# Nanobody design against a DUF4288 domain-containing protein

The target is a DUF4288 domain-containing protein from Pseudomonadota, and the sequence used here may be a single domain of it. The site lies mostly on its β-strands, which offer exposed backbone alongside hydrophobic and charged side chains. All structures and binding effects described here are computed, not measured.

Target sequence: MPLEQHIYEFSLYNSEVRDLIQAGERHNQLDDGWADQRYIQVRAQDEAKAKTEIERRYPERKGYVYSSVIKFDD

Starting nanobody (VHH): EVQLAESGGGLVEPGGSLRLSCAASGRTSGIDMMGWGRQAPGKQRELVATIKRDGGTLYVDSVKGRFTISRDNAKNTVYLQMNSLKPEDTAVYYCNAAHMVAEGEYIRSWGQGTQVTVSS

Numbering is sequential along each chain and follows no antibody scheme. Target residues are always labelled as such, and all others belong to the binder.

The starting model has two contact patches. In CDR3, G104 and Y106 form backbone hydrogen bonds with target Q41 and Y39, while E105 and R108 form salt bridges with target R38 and E9. In CDR2 and the nearby framework, L47, L58 and V60 gather around target F72, and Y59 pairs with the backbone of target D73. Each mutant is built from and compared with the working design, the best so far, which is initially the starting sequence.

## T50A, Y59P and Y106Q

In CDR2, T50 grazes target F72 and Y59 bonds to the backbone of target D73. In CDR3, Y106 pairs with target Y39 and rests against target Q41. Adding these three mutations should make binding weaker, so they are dropped.

The mutant cannot be placed reliably on the target. Proline lacks an amide hydrogen and could disturb backbone pairing, but either of the other mutations could also be responsible.

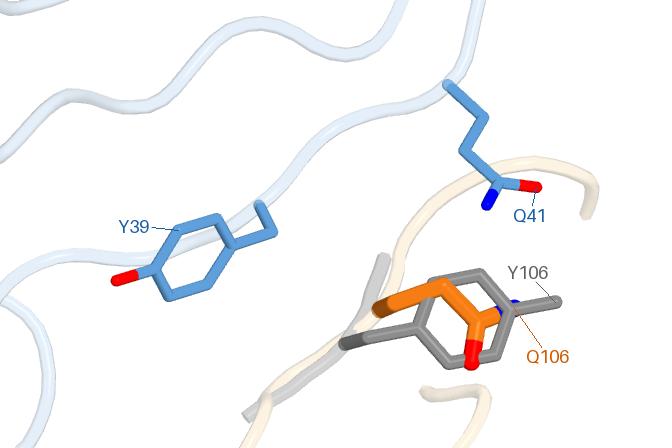
Y106Q beside target Y39 and Q41, with the old side chain in gray, the new one in orange and target residues in blue. Throughout, dashed lines are the polar contacts of just the one model drawn; the discussion ignores those that don't recur across predictions.

## L58I, A102G and I107T

L58 in CDR2 lies against target I7, F72 and D74. In CDR3, A102 has no stable contact and I107 brushes target R38. With these mutations applied, predicted binding is reduced, and the working design stands.

No dependable pose emerges. Branching closer to the backbone may spoil the fit at 58, or glycine may make CDR3 too flexible.

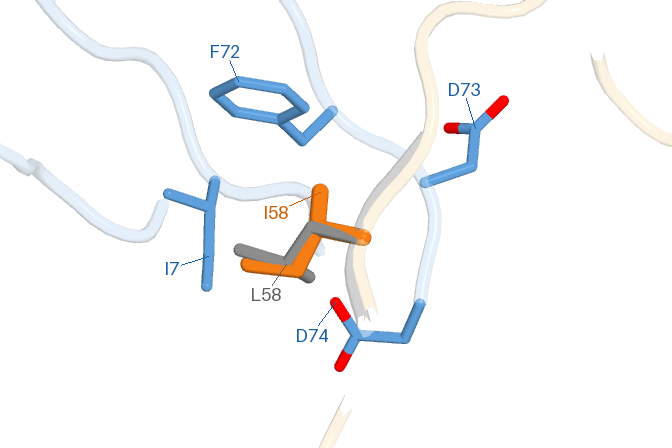
L58I laid onto the working design's pose, near target I7, F72, D73 and D74.

## E103N and Y106Q

E103 in CDR3 has no lasting partner, whereas Y106 meets target Y39 and Q41. The bottom line on this pair is much poorer predicted binding, and neither is kept.

The binding mode is unresolved. Y106Q now appears in two weaker mutants, which casts suspicion on the loss of the ring without isolating it.

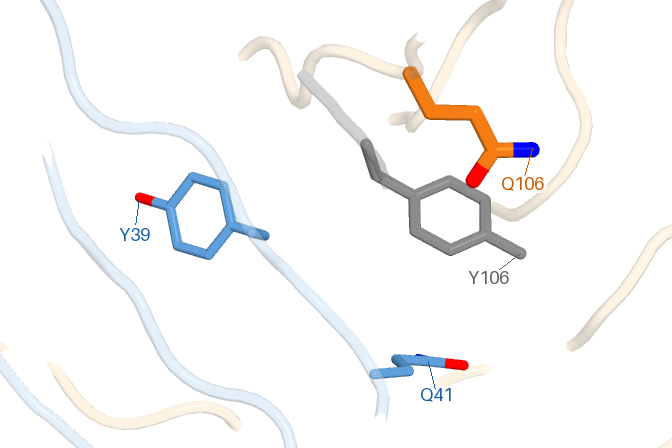
Y106Q laid onto the working design's pose, beside target Y39 and Q41.

## Y59M, Y106F and I107M

Y59 and Y106 pair with the backbone of target D73 and Y39, and I107 just reaches target R38. With all three mutations present, the binder's grip is expected to hold at about the same level, so the working design stays.

Both backbone pairings survive, F106 still rests on target Q41, and M107 lies more fully against target R38. The hydroxyl at 106 appears dispensable.

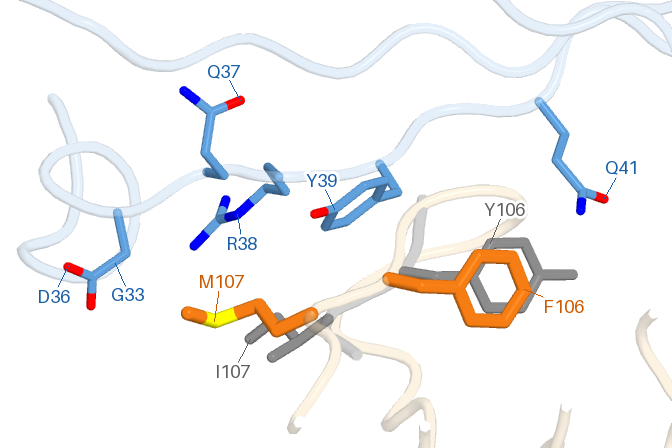
Y106F and I107M with nearby target residues, including R38, Y39 and Q41.

## Y59F

Y59 engages target D73 through its main chain, and this mutation removes only its hydroxyl. The modelled interaction with the target is essentially unaffected, and tyrosine is retained.

F59 makes the same hydrogen bond. Together with the methionine result, this suggests that backbone geometry matters more here than the particular side chain.

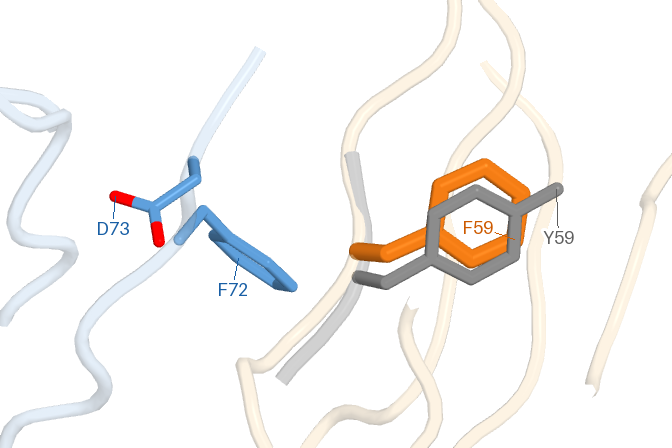
Y59F beside target F72 and D73.

## M33N, K52I and E105W

M33 in CDR1 skims target Q41, and K52 in CDR2 has no stable contact. E105 lies against target R38 and I40, forming a salt bridge with the arginine. Adding these mutations should make binding much weaker, and they are discarded.

There is no trustworthy pose to inspect. Replacing an acid with a bulky neutral ring beside an arginine is a plausible cause, though the other mutations may contribute.

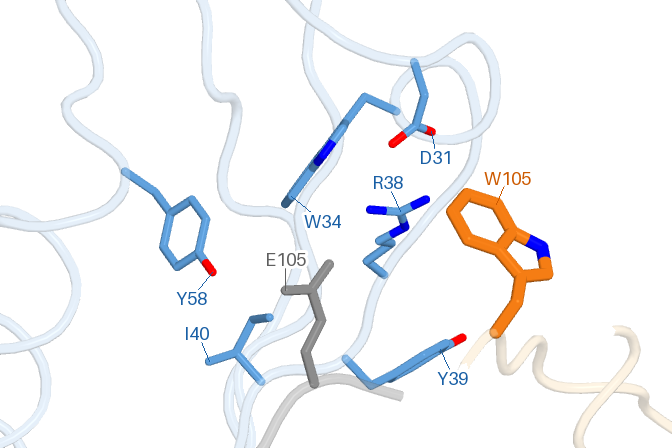
E105W laid onto the working design's pose, among target residues including W34, R38, I40 and Y58.

## G104N and E105D

G104 bonds to the backbone of target Q41, and E105 contacts target R38 and I40. With both mutations applied, predicted binding is enhanced, and this mutant becomes the working design.

N104 keeps the backbone bond and adds packing against target Q41. D105 retains the salt bridge and the contact with target I40, while L47 loses touch with target I70. The gain may come from the added side chain, the shorter and less mobile acid, or both.

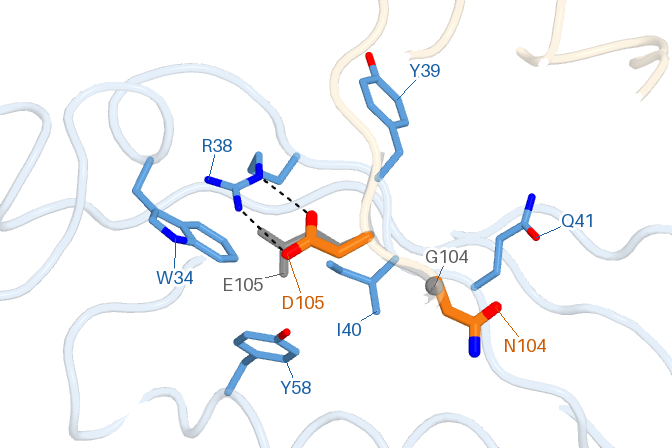
G104N and E105D with nearby target residues, including R38, I40 and Q41.

## T57S, E103P and N104T

T57 in CDR2 grazes target D74, E103 has no regular partner, and N104 sits against target Q41. The net result is improved predicted binding, and all three mutations are carried forward.

T104 keeps the backbone pairing and adds a hydrogen bond to target R57, a helix residue that P103 also brushes. D105 switches its salt bridge from target R38 to target R57. S57 has no stable contact, but K64 gains a bond to the backbone of target D74, and V101 settles against target R38. Proline may help by stiffening CDR3, although no single mutation can be credited.

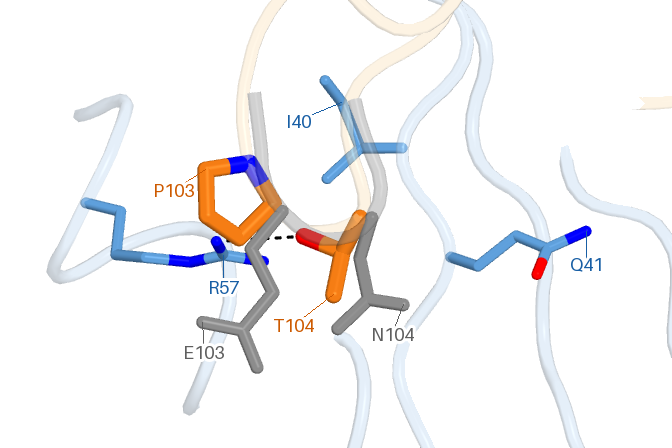
N104T and E103P near target I40, Q41 and R57.

## T104N and I107T

T104 hydrogen-bonds to target Q41 and R57, and I107 lightly contacts target R38. With this pair present, the binder's hold is expected to stay about the same, and the working design is unchanged.

N104 trades the bond to target R57 for packing against target Q41. D105 returns to target R38, giving up target R57 and a hydrogen bond to target Y58. T107 skims target R38 and Y39. The two polar arrangements seem comparable in value.

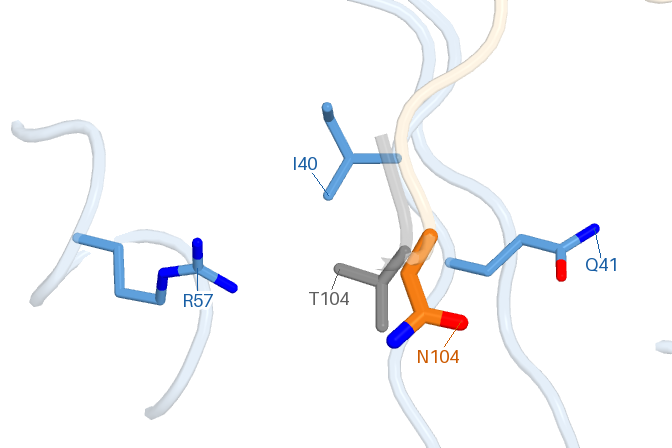
T104N beside target I40, Q41 and R57.

## A98G

A98, at the start of CDR3, makes no lasting contact with the target. The predicted interaction suffers when it becomes glycine, so alanine stays.

G98 makes none either, so contacts do not explain the loss. Glycine may loosen the base of the loop.

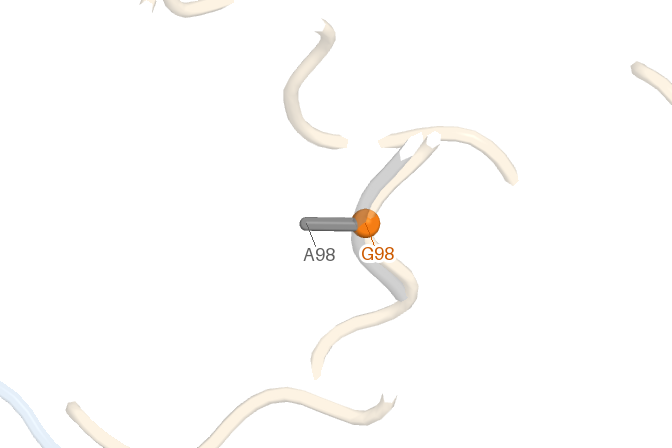
A98G, with no target residue close enough to be drawn.

## M33L

M33 in CDR1 only just reaches target Q41. Adding M33L to the binder should make binding weaker, and it is not adopted.

Leucine makes the same glancing contact, leaving the cause unclear. Methionine's flexible, unbranched chain may fit better among the neighbouring binder residues.

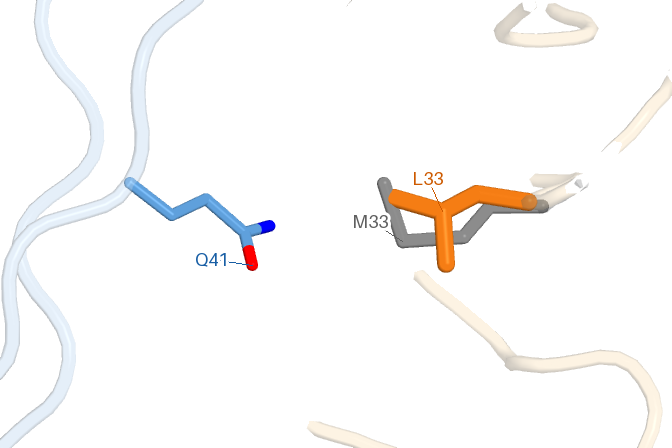
M33L beside target Q41.

## H99T and I107T

H99 in CDR3 has no stable target partner, and I107 brushes target R38. With these mutations applied, predicted binding is sharply reduced, and both are rejected.

Contacts at both positions are unchanged. Because I107T is tolerated alongside T104N, H99T is the likelier cause, perhaps through an effect on loop shape.

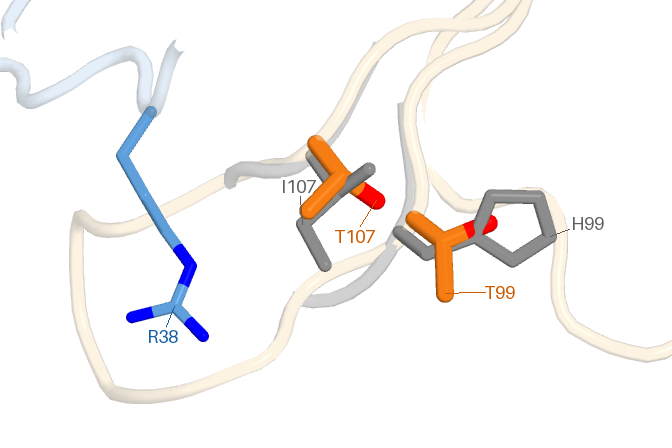
H99T and I107T, shown with target R38.

## S57A

S57 in CDR2 has no persistent contact with the target, and this mutation removes its hydroxyl. The bottom line on S57A is improved predicted binding, and it joins the working design.

Alanine adds no contact that would account for the gain. A small nonpolar residue may better support the segment that presents L58 and Y59 to the target.

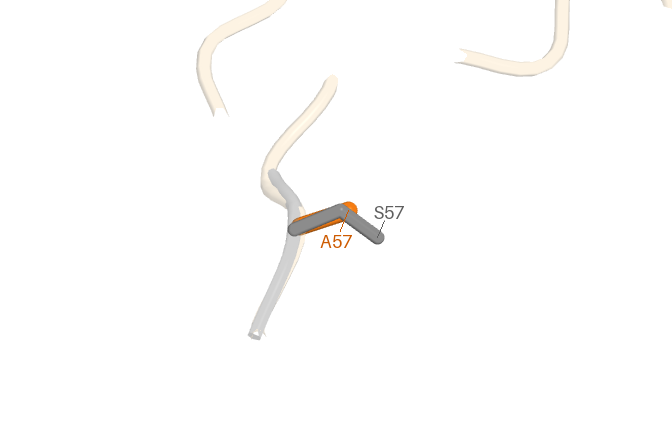
S57A, with no target residue close enough to be drawn.

## P103E, Y106N and R108N

P103 grazes target R57, and Y106 meets target Y39 and Q41. R108 forms a salt bridge with target E9 and lies along target Y39. With these mutations present, the binder's hold is expected to loosen greatly, so none is kept.

The model finds no convincing placement. Losing a rigid residue, an aromatic ring and a complementary charge together could undermine CDR3 in several ways.

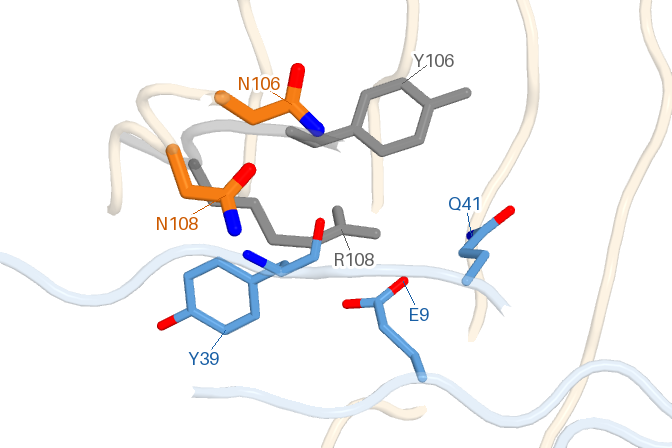
Y106N and R108N laid onto the working design's pose, near target E9, Y39 and Q41.

## G56S and T104N

G56 in CDR2 has no regular contact, while T104 bonds to target Q41 and R57. The modelled interaction between the target and this mutant is about the same, and the working design stands.

S56 gains no partner. N104 again rests on target Q41, D105 regains target R38 and loses target Y58, and V101 stops packing against target R38. This second tie suggests that the earlier gain from T57S, E103P and N104T does not depend on threonine at 104.

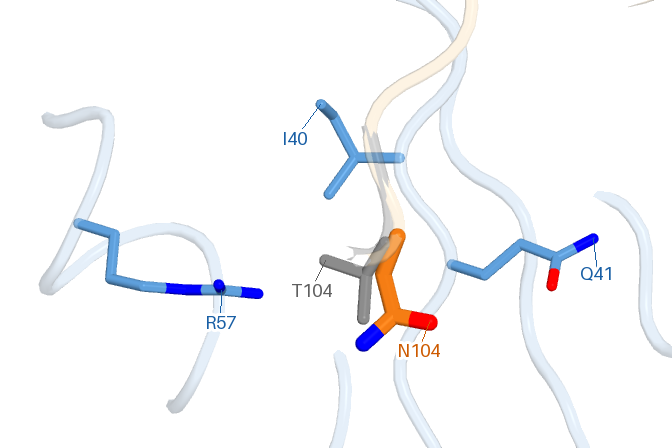
T104N with target I40, Q41 and R57.

## M100E and I107T

M100 in CDR3 has no lasting target contact, and I107 skims target R38. Adding this pair should make binding much weaker, and it is set aside.

E100 finds no partner and T107 only brushes target R38 and Y39, so contacts explain little. Given the earlier tolerance of I107T, suspicion falls on M100E, whose charge may disrupt packing within the binder.

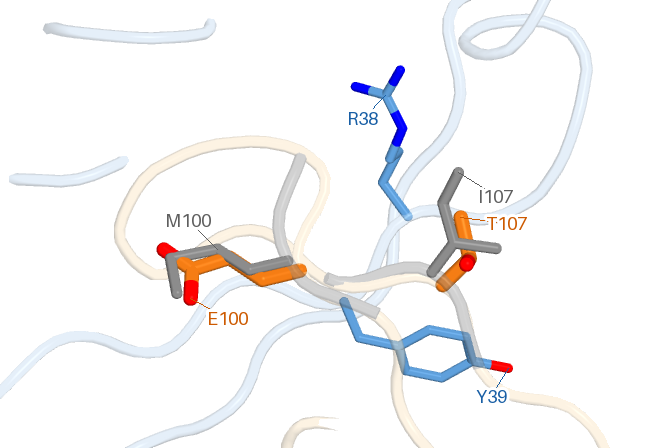
M100E and I107T, shown with target R38 and Y39.

## H99T and M100E

Neither H99 nor M100 steadily engages the target. With both mutations applied, computed binding is greatly reduced, and the original residues remain.

The replacements make no stable contact either. This loss occurs without I107T, supporting the inference that this stretch shapes CDR3, although neither mutation is tested alone.

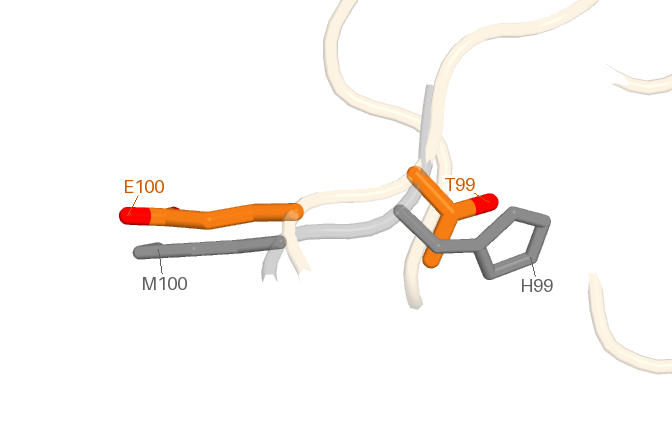
H99T and M100E, with no target residue close enough to be drawn.

## Y59F, Y106D and R108K

Y59 pairs with target D73, Y106 contacts target Y39 and Q41, and R108 engages target E9 and Y39. The overall result is far poorer predicted binding, and the mutant is dropped.

Its pose is uncertain. Y59F alone is neutral on the starting design, which points toward CDR3. Aspartate removes the ring at 106, and lysine keeps the charge at 108 but lacks arginine's flat guanidinium group.

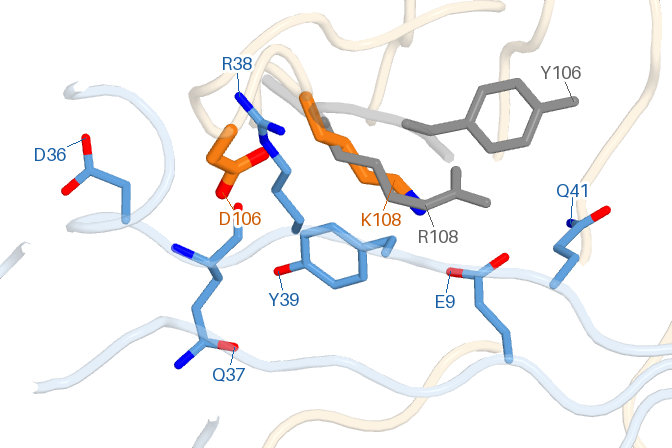
Y106D and R108K laid onto the working design's pose, near target residues including E9, Y39 and Q41.

## T50F, L58Y and D105Y

T50 now rests against target F72, and L58 against target I7, F72 and D74. D105 contacts target I40, R57 and Y58. With these three aromatic replacements present, the binder's hold is expected to loosen markedly, and they are not adopted.

No reliable complex is obtained. Larger rings may crowd target F72, while tyrosine at 105 cannot form a salt bridge with either target arginine.

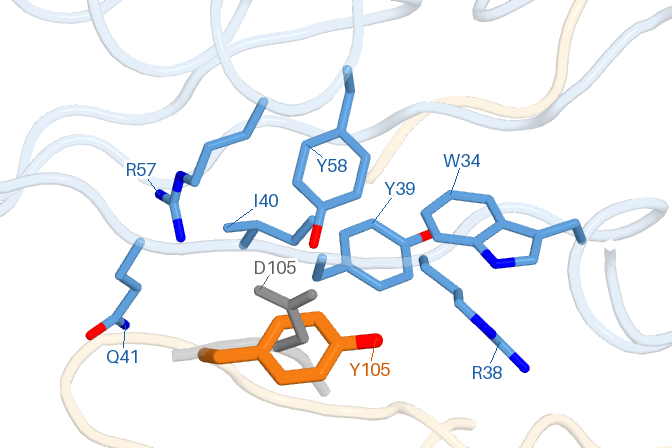
D105Y laid onto the working design's pose, among target residues including R38, I40, R57 and Y58.

## The final design: T57A, E103P, G104T and E105D

The best design overall is the one reached with S57A. Its predicted binding is far better than that of the starting nanobody, and its interface is modelled with moderate confidence.

Final sequence: EVQLAESGGGLVEPGGSLRLSCAASGRTSGIDMMGWGRQAPGKQRELVATIKRDGGALYVDSVKGRFTISRDNAKNTVYLQMNSLKPEDTAVYYCNAAHMVAPTDYIRSWGQGTQVTVSS

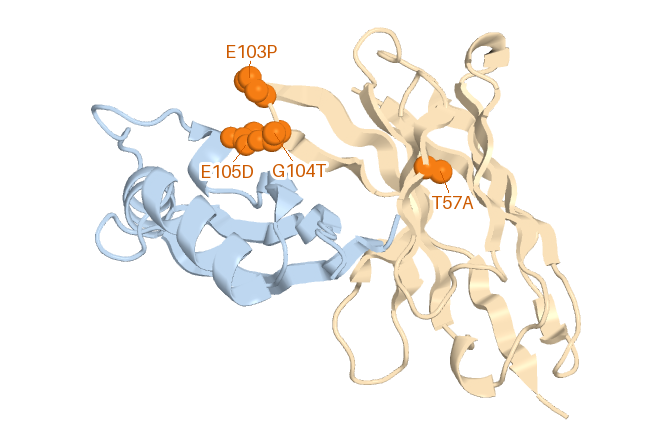
The whole final complex, with the target in pale blue, the binder in pale orange and side chains that differ from the start as orange spheres.

## What this target wants from a binder

The predictions favor a CDR3 that pairs its backbone with target Q41 and Y39 through positions 104 and 106. Threonine and asparagine serve about equally at 104. Position 105 suits an acid that can reach target R38 or R57, with aspartate in the best designs. Position 106 appears to want tyrosine or phenylalanine, and arginine at 108 complements target E9 and Y39. All of these preferences come from combined mutations.

At the second patch, the models favor keeping L47, T50, L58 and V60 around target F72. Position 59 needs to pair with the backbone of target D73, which tyrosine, phenylalanine and methionine all allow. D61 remains close to the like-charged target D73, and the effect of changing it is untested.

Residues with little or no target contact also matter. Single mutations favor alanine over serine at 57, alanine over glycine at 98 and methionine over leucine at 33, while combined mutants support keeping H99, M100 and P103. Although those combinations leave individual causes uncertain, the predictions argue against proline at 59, polar nonaromatic residues at 106, replacing R108, and bulky aromatics at 50, 58 or 105.